A hydrophobic patch edged with acids is an awkward thing to bind: a partner has to cover the greasy side chains without stranding a charge. The site here, on an Asp23/Gls24 family envelope stress response protein from Allobaculum, poses that problem. Its mostly helical surface offers I27, V31, Y91 and M92 alongside the acidic E34, E87 and D94.

Target sequence: MSNQTSAMKVTDQYGSIVYNRSVFSAIARNVIDESKDVEVAESSKVFHADKLSWIEDGKLYISIPVRLGVNANVTDLCAALQNKIYESIEYMTDYKPESIEIQVVGFIF

The binder is a nanobody, numbered sequentially along its chain. Every structure and outcome here is computed, a model's prediction of binding rather than a measurement.

Starting design: QVQLQESGGGLVQAGGSLRLSCAASGTINPLNPMGWYRQAPGKEREFVATITVFGRTRYADSVKGRFTISRDNAKNTVYLQMNSLKPEDTAVYYCAVLSVATKEPKYWGQGTQVTVSS

The predicted pose of the binder on its target:
Amino acid sequence: MSNQTSAMKVTDQYGSIVYNRSVFSAIARNVIDESKDVEVAESSKVFHADKLSWIEDGKLYISIPVRLGVNANVTDLCAALQNKIYESIEYMTDYKPESIEIQVVGFIF
Amino acid sequence: QVQLQESGGGLVQAGGSLRLSCAASGTINPLNPMGWYRQAPGKEREFVATITVFGRTRYADSVKGRFTISRDNAKNTVYLQMNSLKPEDTAVYYCAVLSVATKEPKYWGQGTQVTVSS
Repeated sequence: MSNQTSAMKVTDQYGSIVYNRSVFSAIARNVIDESKDVEVAESSKVFHADKLSWIEDGKLYISIPVRLGVNANVTDLCAALQNKIYESIEYMTDYKPESIEIQVVGFIF
Repeated sequence: QVQLQESGGGLVQAGGSLRLSCAASGTINPLNPMGWYRQAPGKEREFVATITVFGRTRYADSVKGRFTISRDNAKNTVYLQMNSLKPEDTAVYYCAVLSVATKEPKYWGQGTQVTVSS
């Protein structure tokens, strides 16, 4: 019951639509799943095993651990992924992520 | 595999209405946006409307206010309500499923003809 919210709310003709942060995680994961030379890493990081996104002070943050193809241009691929995730979330929800972090934790051999 | 089947096209007089339906078969990721495109004779296929699983809609300026896209996620079906039809709306209308990452069409239906007579 802190000042932290786990969801974003949009009003419609029947009441409201609440976007849980897991929705943003799902969008981000699907962008990775559609992308070549990258996969979401199974392992989890400190802030929580099952969550790729969080909302703090009304701002959306995303952090995704990935493994990259061994022959990929790391800098170009990660920048493209950040852009695609940003645009996809904005397209689907009109919400603009504050930060998108790609954590390169390994490679796909 | 995803297969899209449009229906509801036909001949209608200017000012009239039609409702298009597009049923998807196969496994569809609910996060993929769906939409309608159209191709008039001698022209390139153009965007008409899209809808996300969360109900966010986008329209081409030429149809805004006259067309309404909707989606029944349980039936994997998208609809296009077309009101106040004009001869310029004459085209083959295609249903599409869009990429989550790029928002470009990745699957197309076979199309349904809409003809608006003056």

The first variant is R58N, in CDR2. The arginine rests against the target's Y91 and hydrogen-bonds to its backbone. Predicted affinity falls, and the model cannot place the binder reliably. Asparagine may be too short to do the same work.

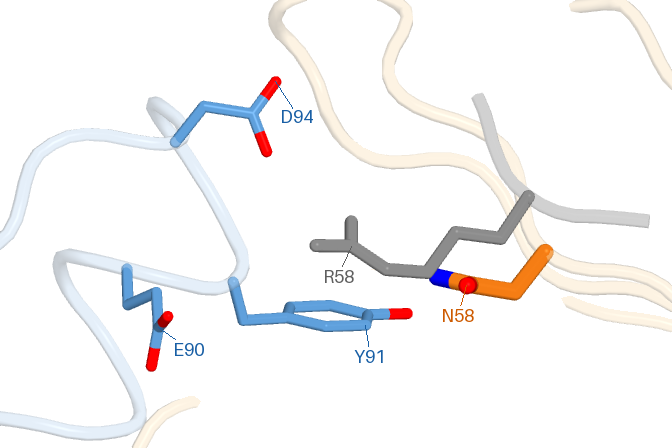
R58N near the target's E90, Y91 and D94, with the old side chain gray, the new one orange and target residues blue. These views use one predicted model apiece and draw its polar contacts as dashes; the description keeps to bonds found in a majority of the models.

Also in CDR2, T52V replaces a threonine lying against the target's Y91 and M92. The variant is predicted to bind more tightly and becomes the running best. Valine keeps the same neighbours and nearly the same shape, so trading a hydroxyl for a methyl probably suits this nonpolar spot.

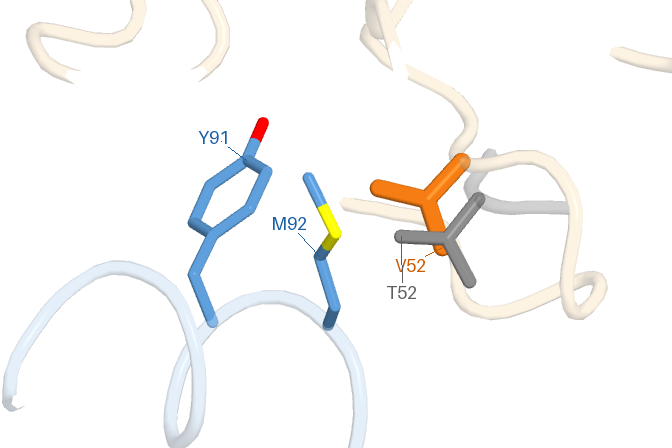
T52V beside the target's Y91 and M92.

L31H alters a CDR1 leucine that touches the target's A26, I27 and N30. It ranks far worse, with no dependable binding mode. A polar ring is probably a poor match for that largely hydrophobic stretch of helix.

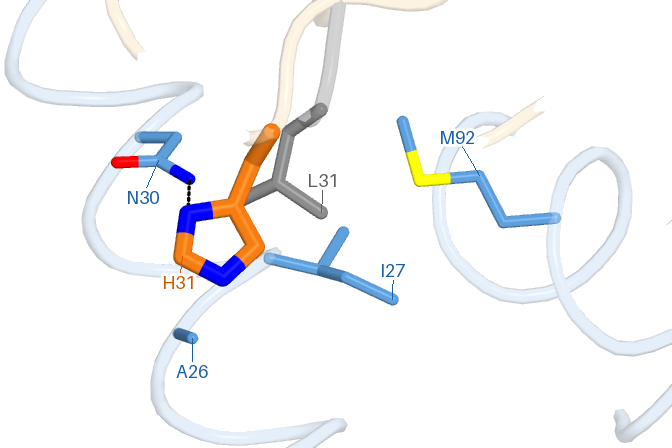
L31H with the target's A26, I27, N30 and M92.

In CDR3, V100L changes a valine that contacts the target's N30, E34 and M92 while its backbone hydrogen-bonds to E34 and S88. The modelled interface improves, and the mutation is kept. Leucine preserves those bonds and reaches the target's I27 and V31, apparently filling space that valine left open, though the binder's P33 loses touch with M92.

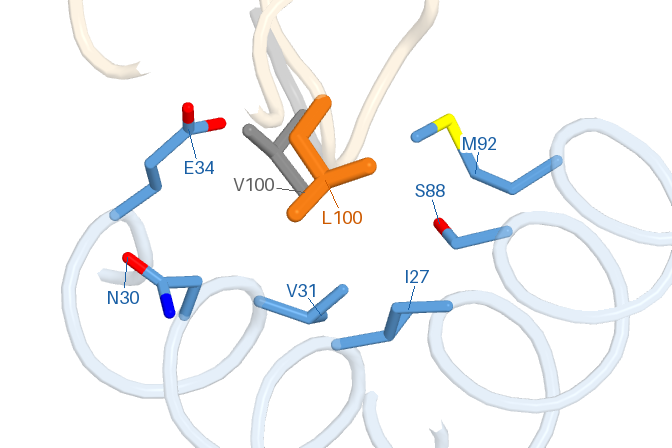
V100L among the target's I27, N30, V31, E34, S88 and M92.

N29Y replaces a CDR1 asparagine hydrogen-bonded to the target's N30. This variant is predicted to bind more weakly. Tyrosine finds no lasting contact, and the binder's L31 slips off I27 and M92, so the cost may extend beyond the lost bond.

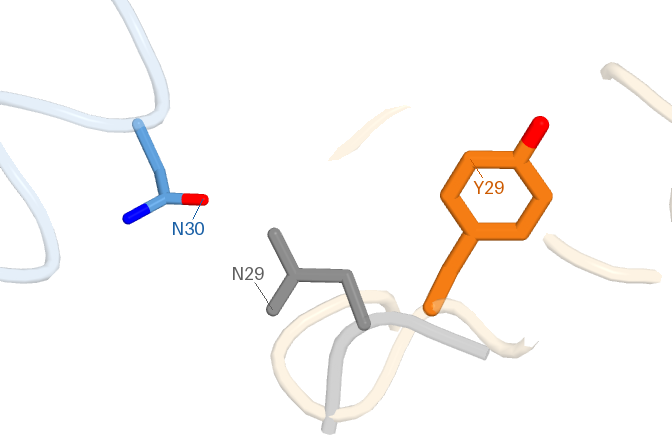
N29Y near the target's N30.

R58K+S99T changes both the arginine on the target's Y91 and a CDR3 serine hydrogen-bonded to the target's E34. Predicted affinity falls. Lysine still leans on Y91 but loses the backbone bond, while threonine only grazes E34. Either loss could be responsible.

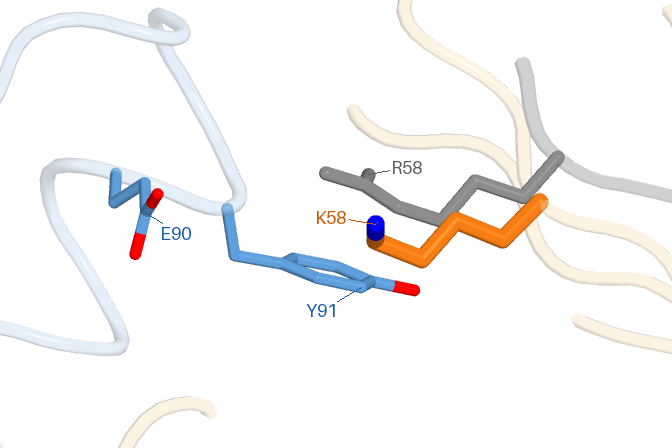
R58K beside the target's E90 and Y91.

K103L swaps out a CDR3 lysine that currently hydrogen-bonds to the target's S88 and lies against Y91. It ranks better and takes over as the running best. Leucine nestles against E87 and Y91, suggesting that nonpolar packing is worth more here than the lysine's charged tip.

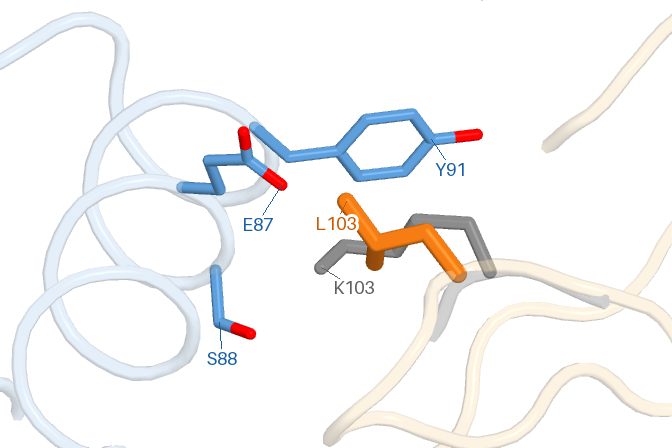
K103L with the target's E87, S88 and Y91.

P33I+R58Y changes two residues that touch the target's Y91: a CDR1 proline and the arginine bonded to its backbone. The pair is predicted to bind better, and both are carried forward. Isoleucine adds contact with M92, while tyrosine retains the packing and the backbone bond. Elsewhere, the binder's A101 gains contact with E34, its N32 loses a bond to E34, and its L31 and L100 shed some packing. Better coverage of Y91 and M92 may outweigh those losses, but neither mutation can be credited alone.

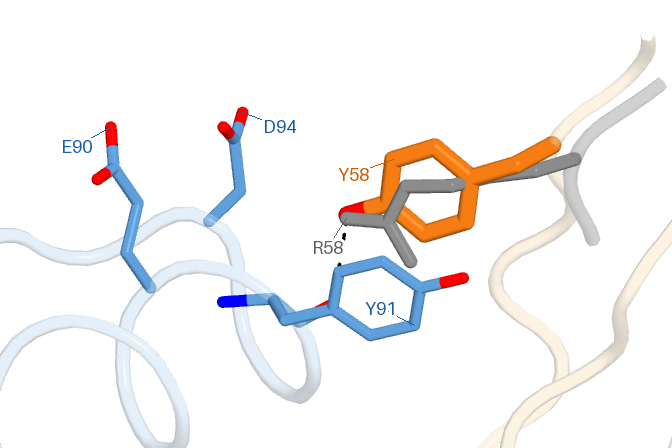
R58Y near the target's E90, Y91 and D94.

V52L enlarges the valine sitting on the target's Y91 and M92. Predicted affinity drops sharply, and the model finds no convincing complex. Taken with T52V, this suggests a tight space that suits a small, nonpolar, beta-branched residue.

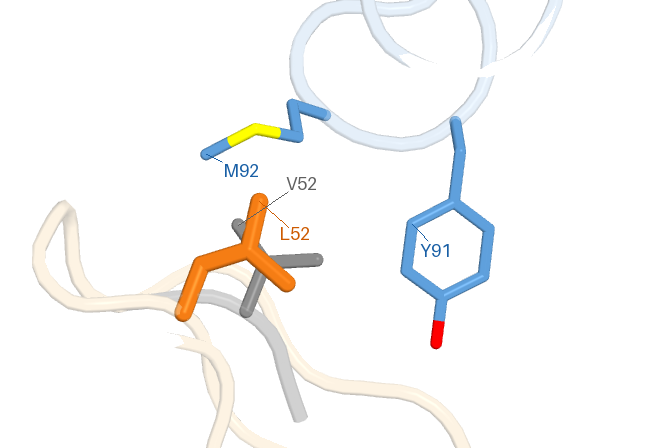
V52L beside the target's Y91 and M92.

N32V+R56W combines a CDR1 asparagine that just brushes the target's M92 with a CDR2 arginine that contacts M92 and T93, bonds to the Y91 backbone and forms a salt bridge with D94. The variant ranks far worse and has no reliable placement. Losing the salt bridge is a plausible cause, though the valine may contribute.

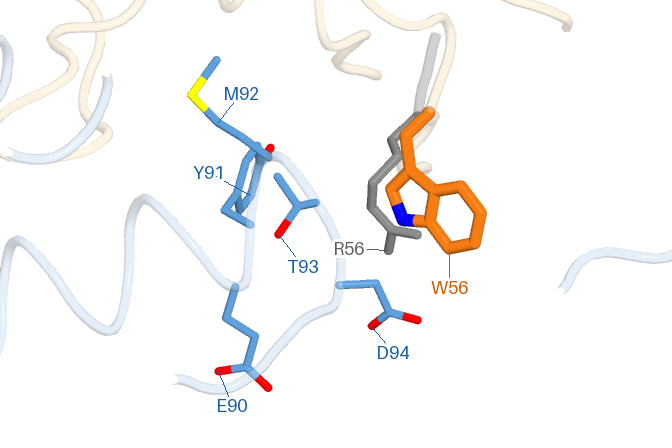
R56W laid onto the earlier design's pose, with the target's Y91, M92, T93 and D94.

L100F+L103F puts rings in place of two CDR3 leucines, the former on the target's N30 and M92, the latter on E87 and Y91. The modelled interface deteriorates badly. Both phenylalanines touch more of the target, but the binder's L31 loses I27, and its A101 loses the target's V31 and E34. The extra bulk may displace neighbouring residues, a reminder that a side chain can gain contacts while the design suffers.

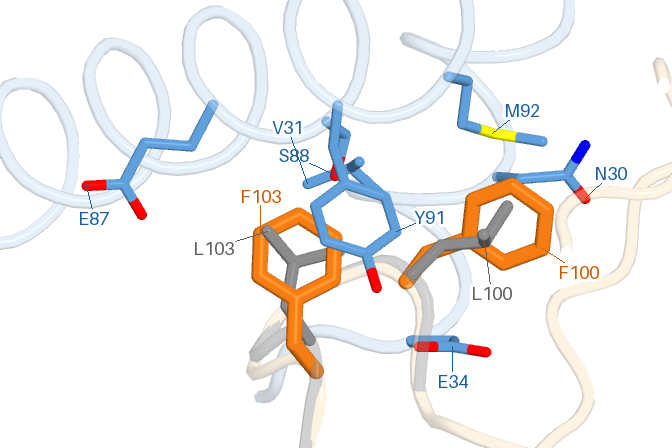
L100F+L103F with the target's N30, V31, E34, E87, S88, Y91 and M92.

F54L shrinks a CDR2 phenylalanine that spans the target's Y19, V23, M92 and T93. It is predicted to bind worse. Leucine reaches only M92, which the binder's I33 no longer touches. New contacts from the binder's N29 and L100 apparently cannot make up for the ring's breadth.

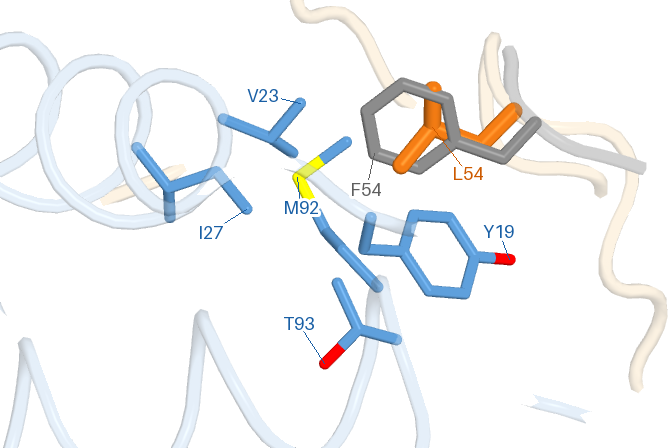
F54L among the target's Y19, V23, I27, M92 and T93.

L31V shortens the leucine now resting on the target's A26 and I27. Predicted affinity is essentially unchanged, so the running best keeps leucine. Valine touches M92 instead, perhaps exchanging one hydrophobic contact for a comparable one.

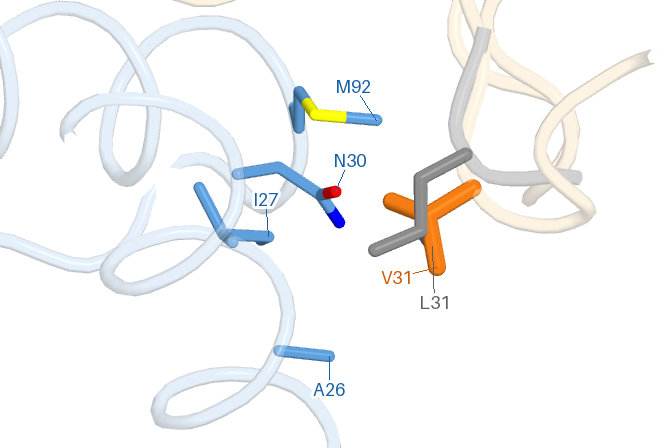
L31V with the target's A26, I27, N30 and M92.

N29K+L103E puts charges in place of the asparagine bonded to the target's N30 and the leucine on E87 and Y91. This variant is predicted to bind much more weakly, with no trustworthy docking. Glutamate could repel E87, and lysine could forfeit the N30 bond; the two effects cannot be separated.

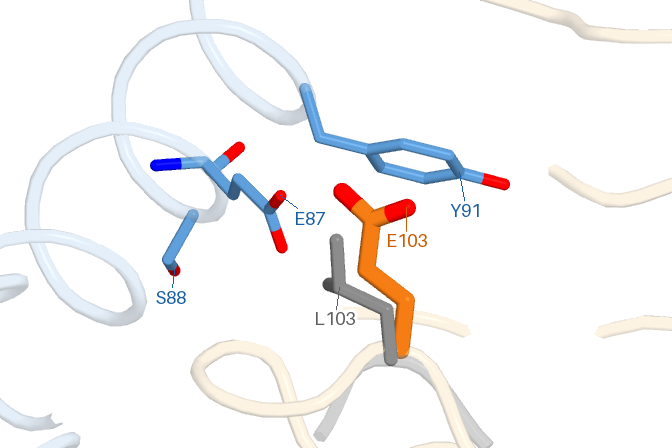
L103E laid onto the earlier design's pose, near the target's E87, S88 and Y91.

I33R replaces the isoleucine covering the target's Y91 and M92. It ranks far worse, and the binder's position becomes uncertain. A long, charged side chain is probably hard to bury there, even with acids nearby.

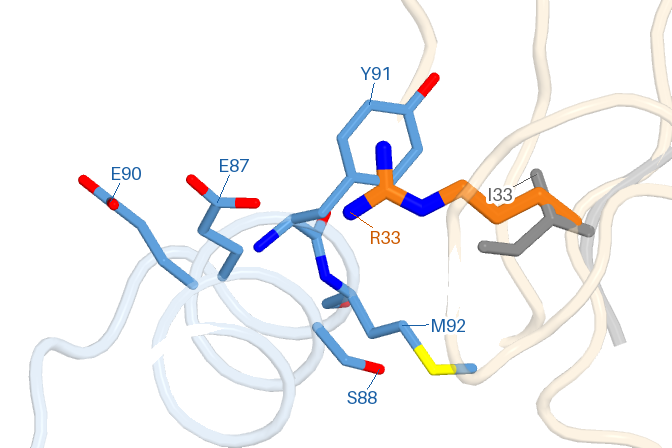
I33R laid onto the earlier design's pose, with the target's E87, S88, E90, Y91 and M92.

L31T returns to the leucine on the target's A26 and I27. Predicted affinity falls steeply. Threonine hydrogen-bonds to N30 but gives up the hydrophobic packing, and the binder's A101 loses the target's V31. Since similarly shaped valine is tolerated and histidine is not, polarity looks like the problem.

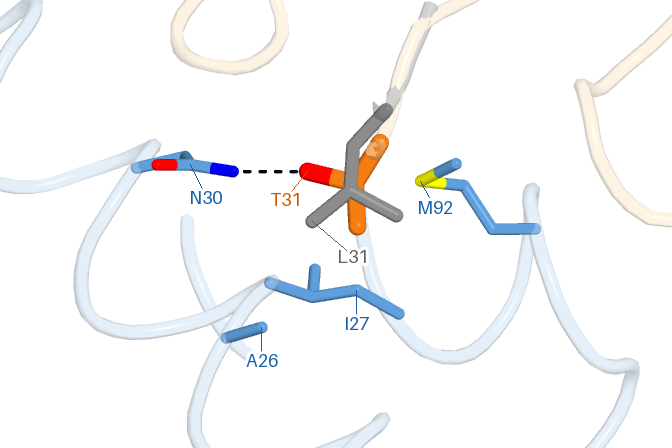
L31T with the target's A26, I27, N30 and M92.

A101S adds a hydroxyl to a CDR3 alanine that touches the target's V31 and E34 and bonds to E34 through its backbone. It ranks about the same, and alanine stays. Serine gains a side-chain bond to E34, which may simply offset the cost of shedding water.

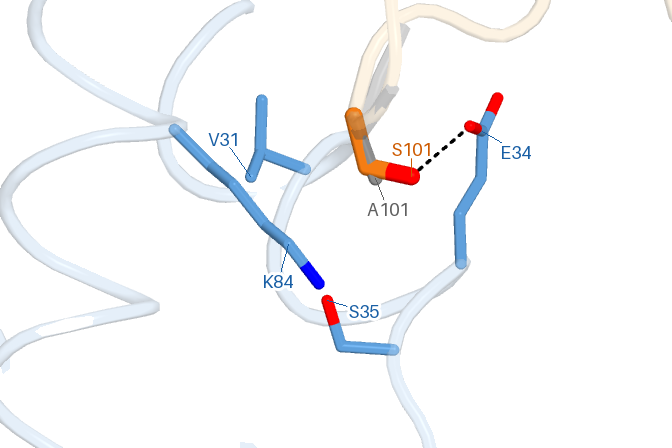
A101S near the target's V31, E34, S35 and K84.

The best design overall carries P33I+T52V+R58Y+V100L+K103L. It is predicted to bind far better than the starting nanobody, and the model is confident in its interface.

Final design: QVQLQESGGGLVQAGGSLRLSCAASGTINPLNIMGWYRQAPGKEREFVATIVVFGRTYYADSVKGRFTISRDNAKNTVYLQMNSLKPEDTAVYYCAVLSLATLEPKYWGQGTQVTVSS

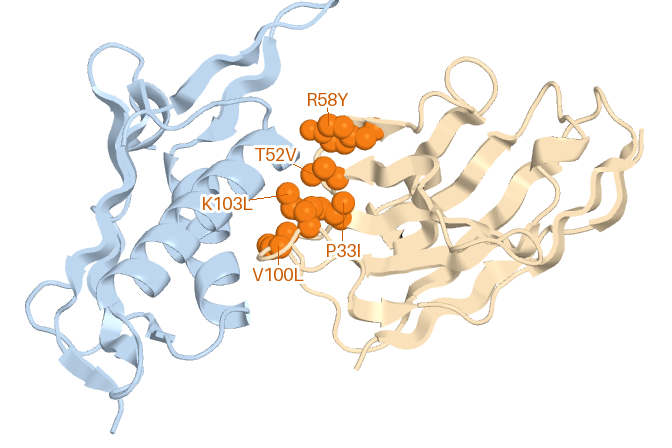
The final complex, with the target pale blue, the binder pale orange and side chains that differ from the start as orange spheres.

The predictions favor a binder that surrounds the target's Y91 and M92 with well-fitted hydrophobic side chains: valine at binder position 52, leucines at 100 and 103, and isoleucine at 33, tested together with tyrosine at 58. Position 54 prefers a broad ring that extends to the target's Y19 and V23. Position 31 needs a nonpolar residue, either leucine or valine, while 101 accepts alanine or serine.

Around that core, the favored design keeps its polar anchors. The binder's N29 bonds to N30, T50 to Y91, and R56 and Y58 to the Y91 backbone, with R56 also pairing with D94. The target's E34 is held by the binder's S99, K106 and the backbone of 100 and 101. The predictions argue against polar residues at 31, arginine at 33, extra bulk at 52 or at 100 and 103 together, and replacements that give up the hydrogen bonds at 29 or 58.